The target was the type IV pilus biogenesis protein PilP from Eubacteriales.

Target sequence: MTKRMKLLMLTLGVLAVGTSAYAAKGDAGSSNDPLVTKSYVDSQIASVSGGGSTAKLESKLAAQEEMISVLTQEINALKQQSSSSYTVVTVPQGSSIVGAQGTEIIVRSGNGLVLASQGGGLQDMTEGTDLLAGSEVPKYHLVIVPREDGRGILATKDLIVMVRGGYNIQ

Starting antibody Fv, numbered sequentially along each chain: VH: EVQLQQSGTVLARPGASVKMSCEASGYTFKYYSMHWVKQRPGQGLEWIGAIDLDDGETSYIQKFKGKAKLTAVTSTTSVYMELSSLTNEDSAVYYCTLTDPNYEKTYWGQGTLVTVSA VL: EIVLTQSPVTLSVTPGDSVSLSCRASRDVLSALHWFQQTSHESPRLLIKYASVPVSGIPSRFSGSGSGTDFTLSINSVETEDFGMYFCQQSYDKAYTFGGGTKLEIK

Predicted starting complex, target first:
């Protein structure tokens, strides 16, 4: 359990070194204070020079593990925030948008055909129907990608969509 | 680059069974399906069936239900097709092919020649 | 199951000619129809996907049209490398099918 956290703290400690030259301008401990990160790392490094080097290294490792945990939390929060809002995406003619499970897509303009997998097609929540392979996706309908297995929309004319959830343009 | 490597030529007698393999290398897309296609000499393409590489669900054309059996080892991206109760009509080249729903890139194996003779 | 009927069975042409190959489905497949080329000694290659969308890297002389039950592959100014077999394939149904093929041969 703790072994994976110790490894992660070492890797983030290396990344934090890249910012160690900054002078602090904010409150210590705030998320916008890179000096807090630098001063924390510097204080842990200084403590290693004392006796009992193994104990000091374990203290530095624990501190780095805590830092990695905090940064991981912030990364996950940013990812969650990004996936909770619609974004406008342009899909050029001939390209496709492929969604993650649960991704919502609303076609605003253009034309698109349903890409279905062996597991089926897309769900049209506005009309309450399934959209089959090769059917046109209606404009202004809320369409859901029910599984992440390559389903999506092939643009037959430049497509402008609103998307909420994970996706890739192909 | 994705490559599909199929097992070698099979010589078989009527009534026997044959099991052939298709292994994908460089493959990273779990949402592709592996399809199998029969082609007799000088003839067209005949779809046999497919196996979903994520959940192992299979589909077959009616002619091959009970004749062909598809299995997969998803951890190694290997797919197998077994043909049972062989007859002379089963002499053909059998291709595996990997295609995503977007149909932008398709990958075909080199084919496995099956010859059934008394 | 969906039957795809291709015509003509054989089409003899001179390089530079323009040709059209027909594929008719036994029932509506919307735009879930694809065109493959198979030249001698090689596995089939995809040319046109979803009735009319060319695959990346395919020469512009190839085009597709149609929807529903009637589909056409057009080759504008046939080149010597184009001779071979052409197949349509539907993905509308979970049980895919191929057409019987059209052989494009030199006159």
């Amino acid at each position: 359990m703790t072994k994976r956290m110790k490894l992660l703290m070492l890797t983030l400690g290396v990344l934090a070194v890249g910012t160690s030259a900054y002078a602090a301008k904010g409150d210590a401990g705030s998320s916008n204070d890179p000096l807090v990160t630098k001063s924390y790392v510097d204080s842990q490094i200084a403590s290693v020079s004392g006796g009992g080097s193994t104990a000091k290294l374990e203290s530095k490792l624990a501190a780095q593990e805590e830092m990695i945990s905090v940064l991981t939390q912030e990364i996950n929060a940013l990812k969650q925030q990004s996936s909770s809002s619609y974004t406008v995406v342009t899909v050029p003619q001939g390209s496709s948008i492929v969604g993650a499970q649960g991704t919502e897509i609303i076609v605003r303009s253009g034309n698109g055909l349903v890409l279905a997998s062996q597991g089926g097609g897309l769900q049209d929540m506005t009309e309450g129907t399934d959209l089959l392979a090769g059917s046109e996706v209606p404009k202004y309908h809320l369409v859901i990608v029910p599984r992440e297995d390559g389903r999506g929309i092939l643009a037959t004319k430049d497509l402008i969509v609103m998307v909420r959830g994970g996706y890739n343009i192909q | 680059e994705v490559q599909l490597q199929q097992s070698g030529t099979v010589l078989a007698r009527p009534g026997a069974s044959v099991k052939m393999s298709c292994e994908a290398s460089g493959y990273t897309f779990k949402y592709y399906s592996m399809h199998w296609v029969k082609q007799r000499p000088g003839q067209g393409l005949e779809w046999i069936g497919a196996i979903d590489l994520d959940d192992g669900e299979t589909s077959y054309i009616q002619k091959f239900k009970g004749k062909a059996k598809l299995t997969a080892v998803t951890s190694t991206t290997s797919v197998y097709m077994e043909l049972s109760s062989l007859t002379n009509e089963d002499s053909a080249v059998y291709y595996c092919t990997l295609t995503d729903p977007n149909y932008e890139k398709t990958y075909w194996g080199q084919g496995t020649l099956v010859t059934v003779s008394a | 199951e969906i039957v795809l009927t291709q015509s003509p069975v054989t089409l003899s042409v001179t390089p530079g000619d323009s040709v059209s190959l027909s594929c008719r489905a036994s029932r509506d497949v919307l735009s879930a129809l694809h065109w493959f080329q198979q030249t001698s000694h090689e596995s089939p290659r995809l040319l046109i996907k979803y009735a009319s969308v060319p695959v990346s890297g395919i020469p512009s002389r190839f085009s597709g049209s149609g929807s529903g039950t009637d589909f056409t592959l057009s080759i504008n100014s046939v080149e010597t490398e184009d001779f071979g077999m052409y197949f349509c394939q539907q993905s509308y149904d979970k049980a895919y099918t191929f057409g019987g093929g059209t052989k494009l041969e030199i006159k």

All structures and binding changes described here were computational predictions, not measurements.

## Variant 1

The binder was changed by heavy-chain P101S + light-chain V29I + L30F, and predicted binding improved. In CDR-H3, proline had rested against target L115, A116, S117 and G150; serine kept L115 and hydrogen-bonded to the A116 backbone. In CDR-L1, I29 newly grazed target A133, while F30 kept target S135 but lost G134. Heavy-chain K30 also gained a salt bridge to target E148. No substitution could be credited alone, and together they became the working design.

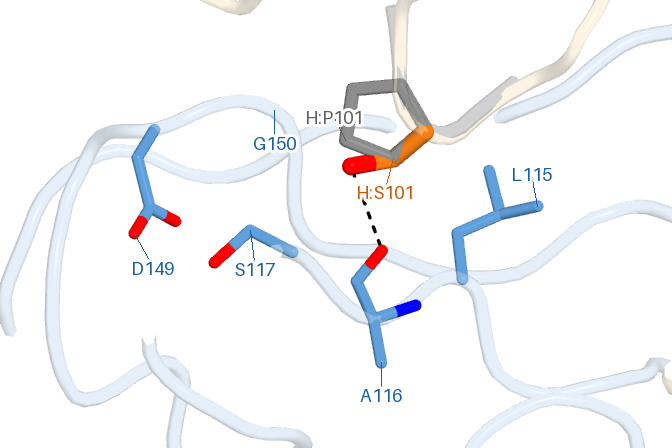
Heavy-chain P101S beside target L115, A116, S117, D149 and G150, with the old side chain gray, the new one orange and target residues blue. Only one of the repeated predictions is pictured each time, with dashes for its possible hydrogen bonds; the text counts only contacts that most of the models share.

## Variant 2

Heavy-chain S33T + light-chain Y50H + Y92H sharply weakened predicted affinity. Y50 in CDR-L2 had covered target L113, L115, G134 and L154, whereas the smaller, more polar histidine reached only L154. Uncovering this hydrophobic patch was a plausible cause, though heavy-chain D52 also lost a salt bridge to target R147. Closer contact between T33 and target Q118, and a hydrogen bond from H92 to the target A133 backbone, did not compensate.

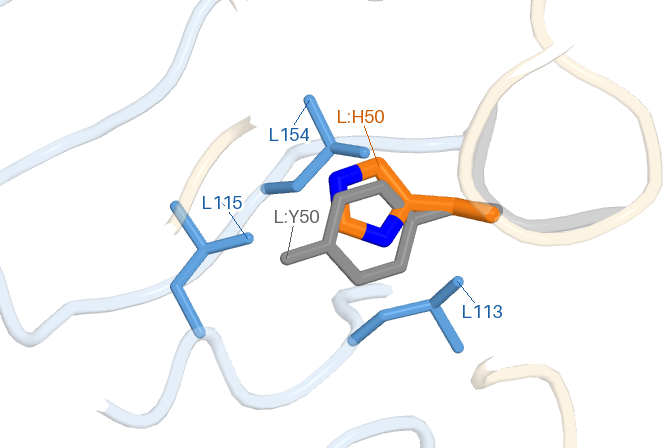
Light-chain Y50H near target L113, L115 and L154, with the old binder laid onto the new pose.

## Variant 3

The heavy-chain Y31H + S59D + S101D variant was expected to bind far more weakly than the working design. It could not be placed reliably on the target, so its contacts were unknown. Y31 had engaged target E148, D149 and G150, S59 had hydrogen-bonded to target Q118, and S101 had touched target L115. An aspartate between that leucine and the acidic loop may have been unfavorable, but this was not tested alone.

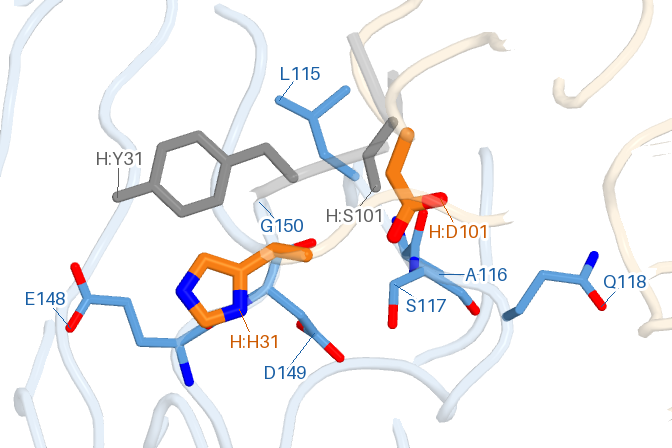
Heavy-chain S101D + Y31H laid onto the earlier pose, near target L115–Q118 and E148–G150.

## Variant 4

With heavy-chain F29W + E104G + light-chain Y92H came an enhancement of predicted binding. In CDR-L3, histidine retained tyrosine's contact with target L132 and again hydrogen-bonded to the A133 backbone, making it an unlikely culprit in variant 2. Neither heavy-chain position touched the target steadily before or after, although either might have altered loop shape. All three substitutions entered the working design, their separate contributions unresolved.

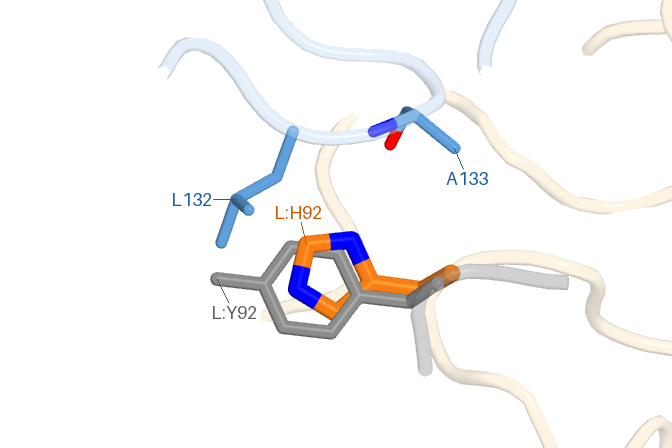
Light-chain Y92H beside target L132 and A133.

## Variant 5

Heavy-chain Y32D + Y103T + light-chain S31A left predicted affinity about as it was. A31 preserved serine's contact with target L113 and its hydrogen bond to target G134, which joined two backbones and needed no hydroxyl. D32 and T103, at previously unengaged positions, only brushed target D149 and Q170, respectively. Heavy-chain W29 gained contact with target E148, while heavy-chain S101 lost its hold on target L115 and A116. The working design stood.

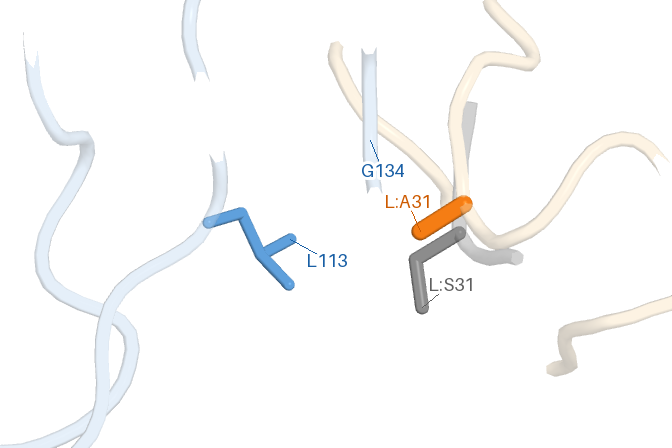
Light-chain S31A beside target L113 and G134.

## Variant 6

One would have expected heavy-chain D54E + light-chain K94R + Y96N to bind about as tightly as the working design. E54 lost aspartate's marginal contact with target R147. In CDR-L3, N96 gave up tyrosine's packing and hydrogen bond with target Q118, while R94 formed hydrogen bonds to that residue where lysine had only grazed it. The changes may have offset one another, and none was kept.

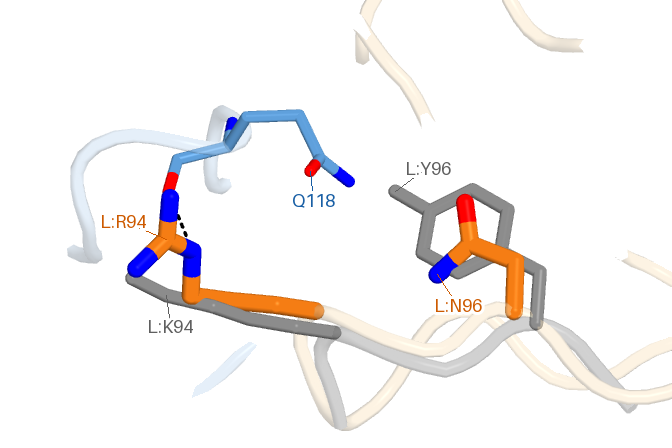
Light-chain K94R + Y96N around target Q118.

## Variant 7

The single substitution light-chain K49D severely impaired predicted binding. This framework lysine had only skimmed target L154, and aspartate made no steady contact. The pose shifted, and heavy-chain Y31 lost target G150. So faint an original contact hardly explained the damage; more likely, a short, negatively charged side chain was poorly tolerated beside light-chain Y50 and the target's leucine patch.

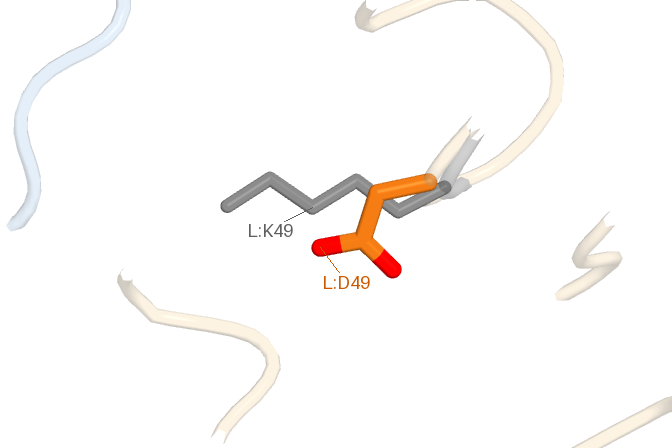
Light-chain K49D, with the old binder laid onto the new pose and no target residue close enough to draw.

## Variant 8

Light-chain F30R + S31G + H92S made little difference to modelled affinity. Arginine kept phenylalanine's contacts with target G134 and S135, reached L132, and hydrogen-bonded to S135 and the A133 backbone. Meanwhile, S92 lost histidine's hold on target L132 and A133, and G31 lost target L113 but retained the backbone bond to G134. Arginine appeared to take over histidine's role, and the working design was unchanged.

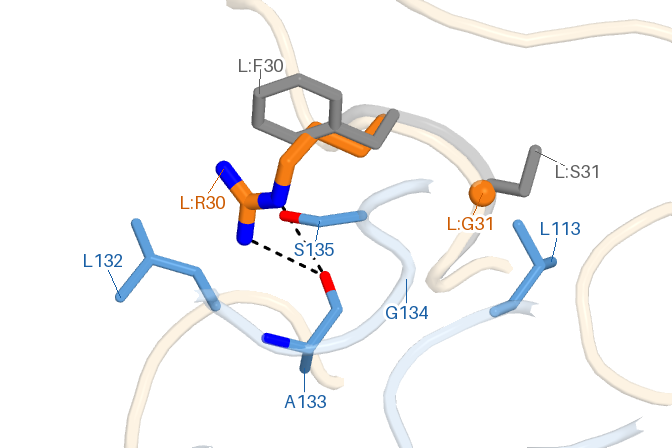
Light-chain F30R + S31G near target L113 and L132–S135.

## Variant 9

Light-chain K94R, now alone, was expected to bind about as well as the working design. Arginine again replaced a glancing contact with hydrogen bonds to target Q118, while heavy-chain Y31 lost target G150. Extra hydrogen bonds can bring little when they merely replace bonds to water. The substitution was not adopted.

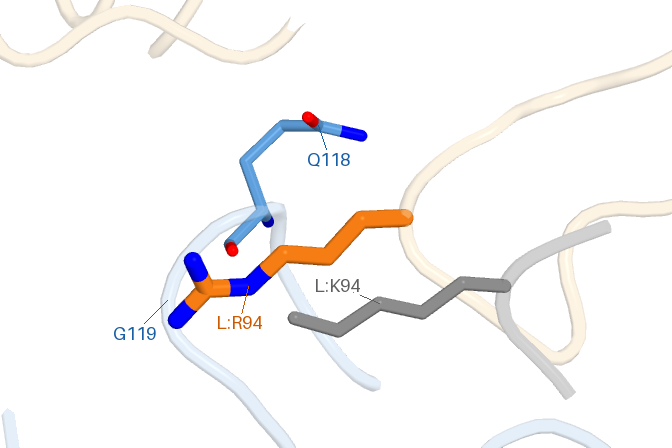
Light-chain K94R beside target Q118 and G119.

## Variant 10

The binder was changed by heavy-chain S101A, and stronger predicted binding followed. Serine had touched target L115 and hydrogen-bonded to the A116 backbone; alanine gave up that bond and nestled against both residues. A small methyl group probably suited this nonpolar spot better than a hydroxyl, which is costly to strip of water. This variant became the working design.

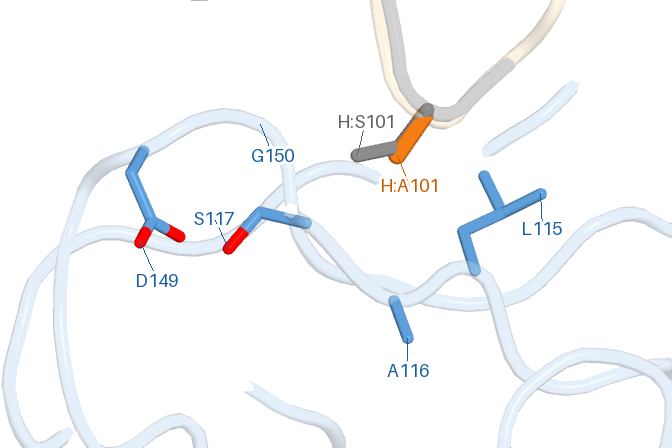
Heavy-chain S101A beside target L115, A116, S117, D149 and G150.

## Variant 11

Heavy-chain Y31F + D100S + light-chain S31G lowered predicted affinity. F31 kept tyrosine's packing against target V98, E148, D149 and G150 but could not hydrogen-bond to E148. S100 lost a faint contact with target Q170, and G31 lost target L113. Heavy-chain H35 and light-chain K94 and Y96 also lost contacts with target Q118. The cost may have been spread over several small losses.

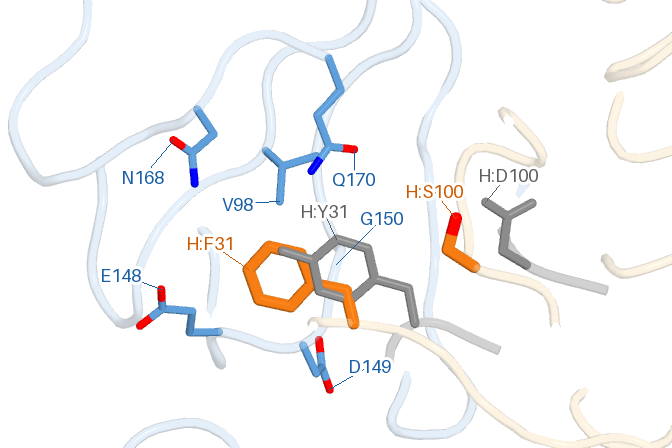
Heavy-chain Y31F + D100S near target V98, E148–G150, N168 and Q170.

## Variant 12

The heavy-chain Y31M variant was predicted to bind about as tightly as the working design. Methionine gave up target V98, D149, G150 and the hydrogen bond to E148, but lay against R147 and E148 and bonded to R147 through its own backbone. Heavy-chain D100 picked up target G150. Tyrosine's hydroxyl thus seemed dispensable when other contacts could form, but Y31 was retained.

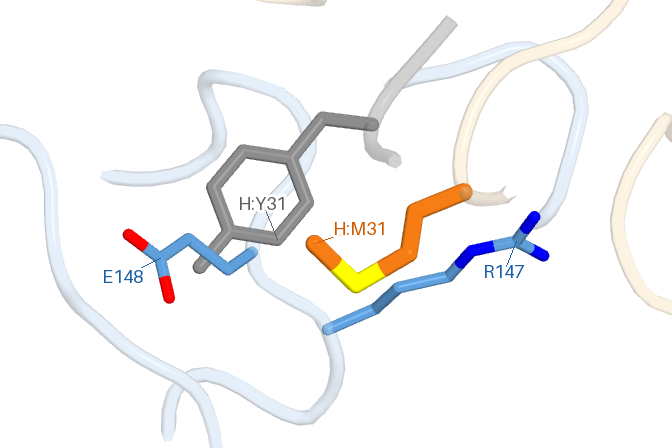
Heavy-chain Y31M beside target R147 and E148, with the old binder laid onto the new pose.

## Variant 13

Light-chain F30G had no net effect on predicted binding. Phenylalanine had lain over target G134 and S135, whereas glycine only grazed G134. Light-chain K49 and K94 also lost contacts with target L154 and Q118, respectively. The ring evidently contributed little at this small, polar stretch of loop, though it stayed in the working design.

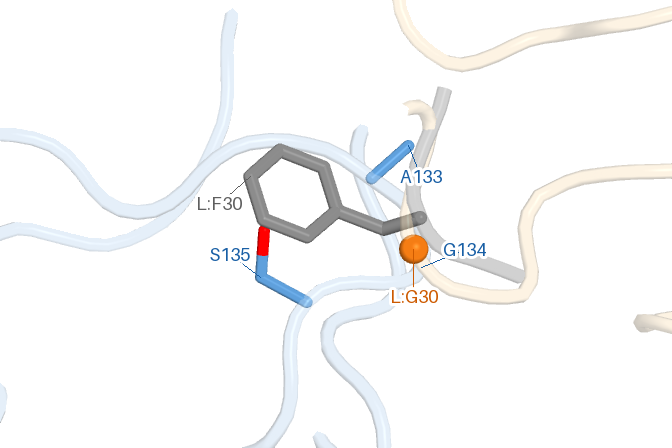
Light-chain F30G beside target A133, G134 and S135.

## Variant 14

Heavy-chain D55E + light-chain S31D + K94V greatly reduced predicted affinity. No reliable bound arrangement emerged. Previously, D55 had formed a salt bridge with target R147, S31 had met target L113 and G134, and the K94 backbone had bonded to target Q118. Placing a charge against L113, where serine, alanine and glycine had been accommodated, was one possible cause, but the other substitutions could not be excluded.

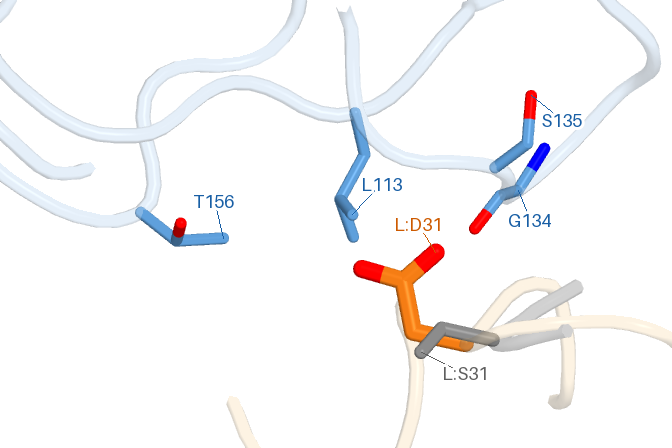
Light-chain S31D laid onto the earlier pose, near target L113, G134, S135 and T156.

## Variant 15

Heavy-chain H35N + light-chain K49R + K94L was expected to leave binding roughly level with the working design. N35 lost histidine's contact with target Q118, while L94 leaned against Q118 in place of lysine's backbone bond. R49 exchanged contact with target L154 for a hydrogen bond to the target G94 backbone. Its tolerance supported the inference that charge mattered at light-chain position 49. None was carried forward.

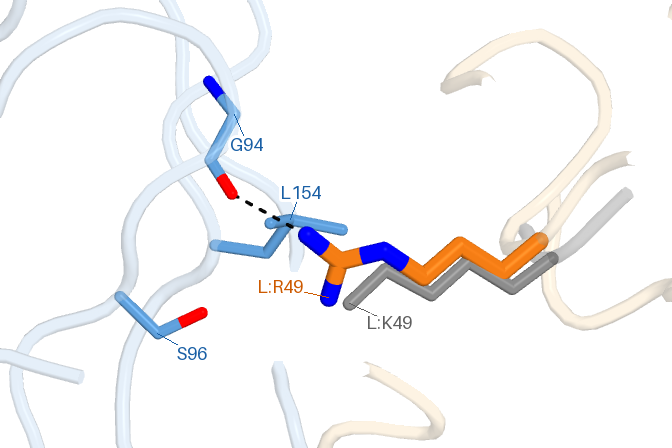
Light-chain K49R near target G94, S96 and L154.

## The resulting design

Variant 10 was the best overall, with a confidently modelled interface and far better predicted binding than the start. It carried heavy-chain F29W + S101A + E104G and light-chain V29I + L30F + Y92H.

Final sequence: VH: EVQLQQSGTVLARPGASVKMSCEASGYTWKYYSMHWVKQRPGQGLEWIGAIDLDDGETSYIQKFKGKAKLTAVTSTTSVYMELSSLTNEDSAVYYCTLTDANYGKTYWGQGTLVTVSA VL: EIVLTQSPVTLSVTPGDSVSLSCRASRDIFSALHWFQQTSHESPRLLIKYASVPVSGIPSRFSGSGSGTDFTLSINSVETEDFGMYFCQQSHDKAYTFGGGTKLEIK

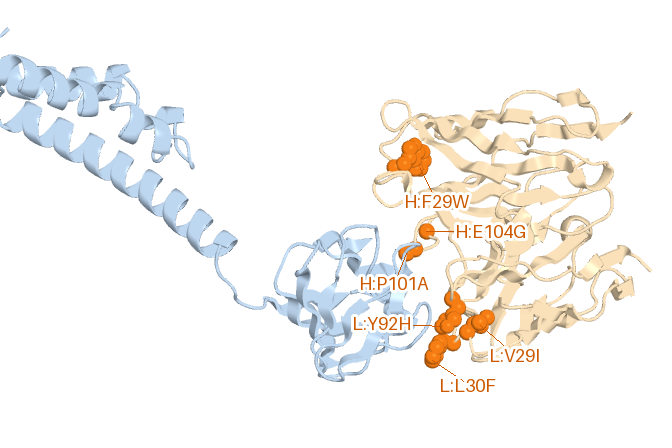
The final complex, with the target pale blue, the binder pale orange and side chains differing from the start as orange spheres.

## What the target wanted

The predictions favored nonpolar cover for target L113, L115, A116 and L154, supplied by a large aromatic at light-chain 50 and a small alanine at heavy-chain 101. Heavy-chain N102 bordered this patch and hydrogen-bonded to target S96. Along target L132–S135, they favored a small, uncharged light-chain residue 31 bonding through its backbone, with light-chain H92 reaching A133; light-chain 30 was permissive.

At target R147–G150, the favored design offered complementary charges, heavy-chain D55 for R147 and K30 for E148, with tyrosine or methionine at heavy-chain 31. Target Q118 was held by heavy-chain H35 and S59 and light-chain K94 and Y96, but extra hydrogen bonds there brought no predicted gain.

The clearest thing to avoid was aspartate at light-chain 49, where lysine or arginine was tolerated. Aspartate at heavy-chain 101 or light-chain 31, and histidine at light-chain 50, were also suspect, though tested only in combination. Overall, the predictions favored keeping the leucine patch covered and acidic side chains away from it.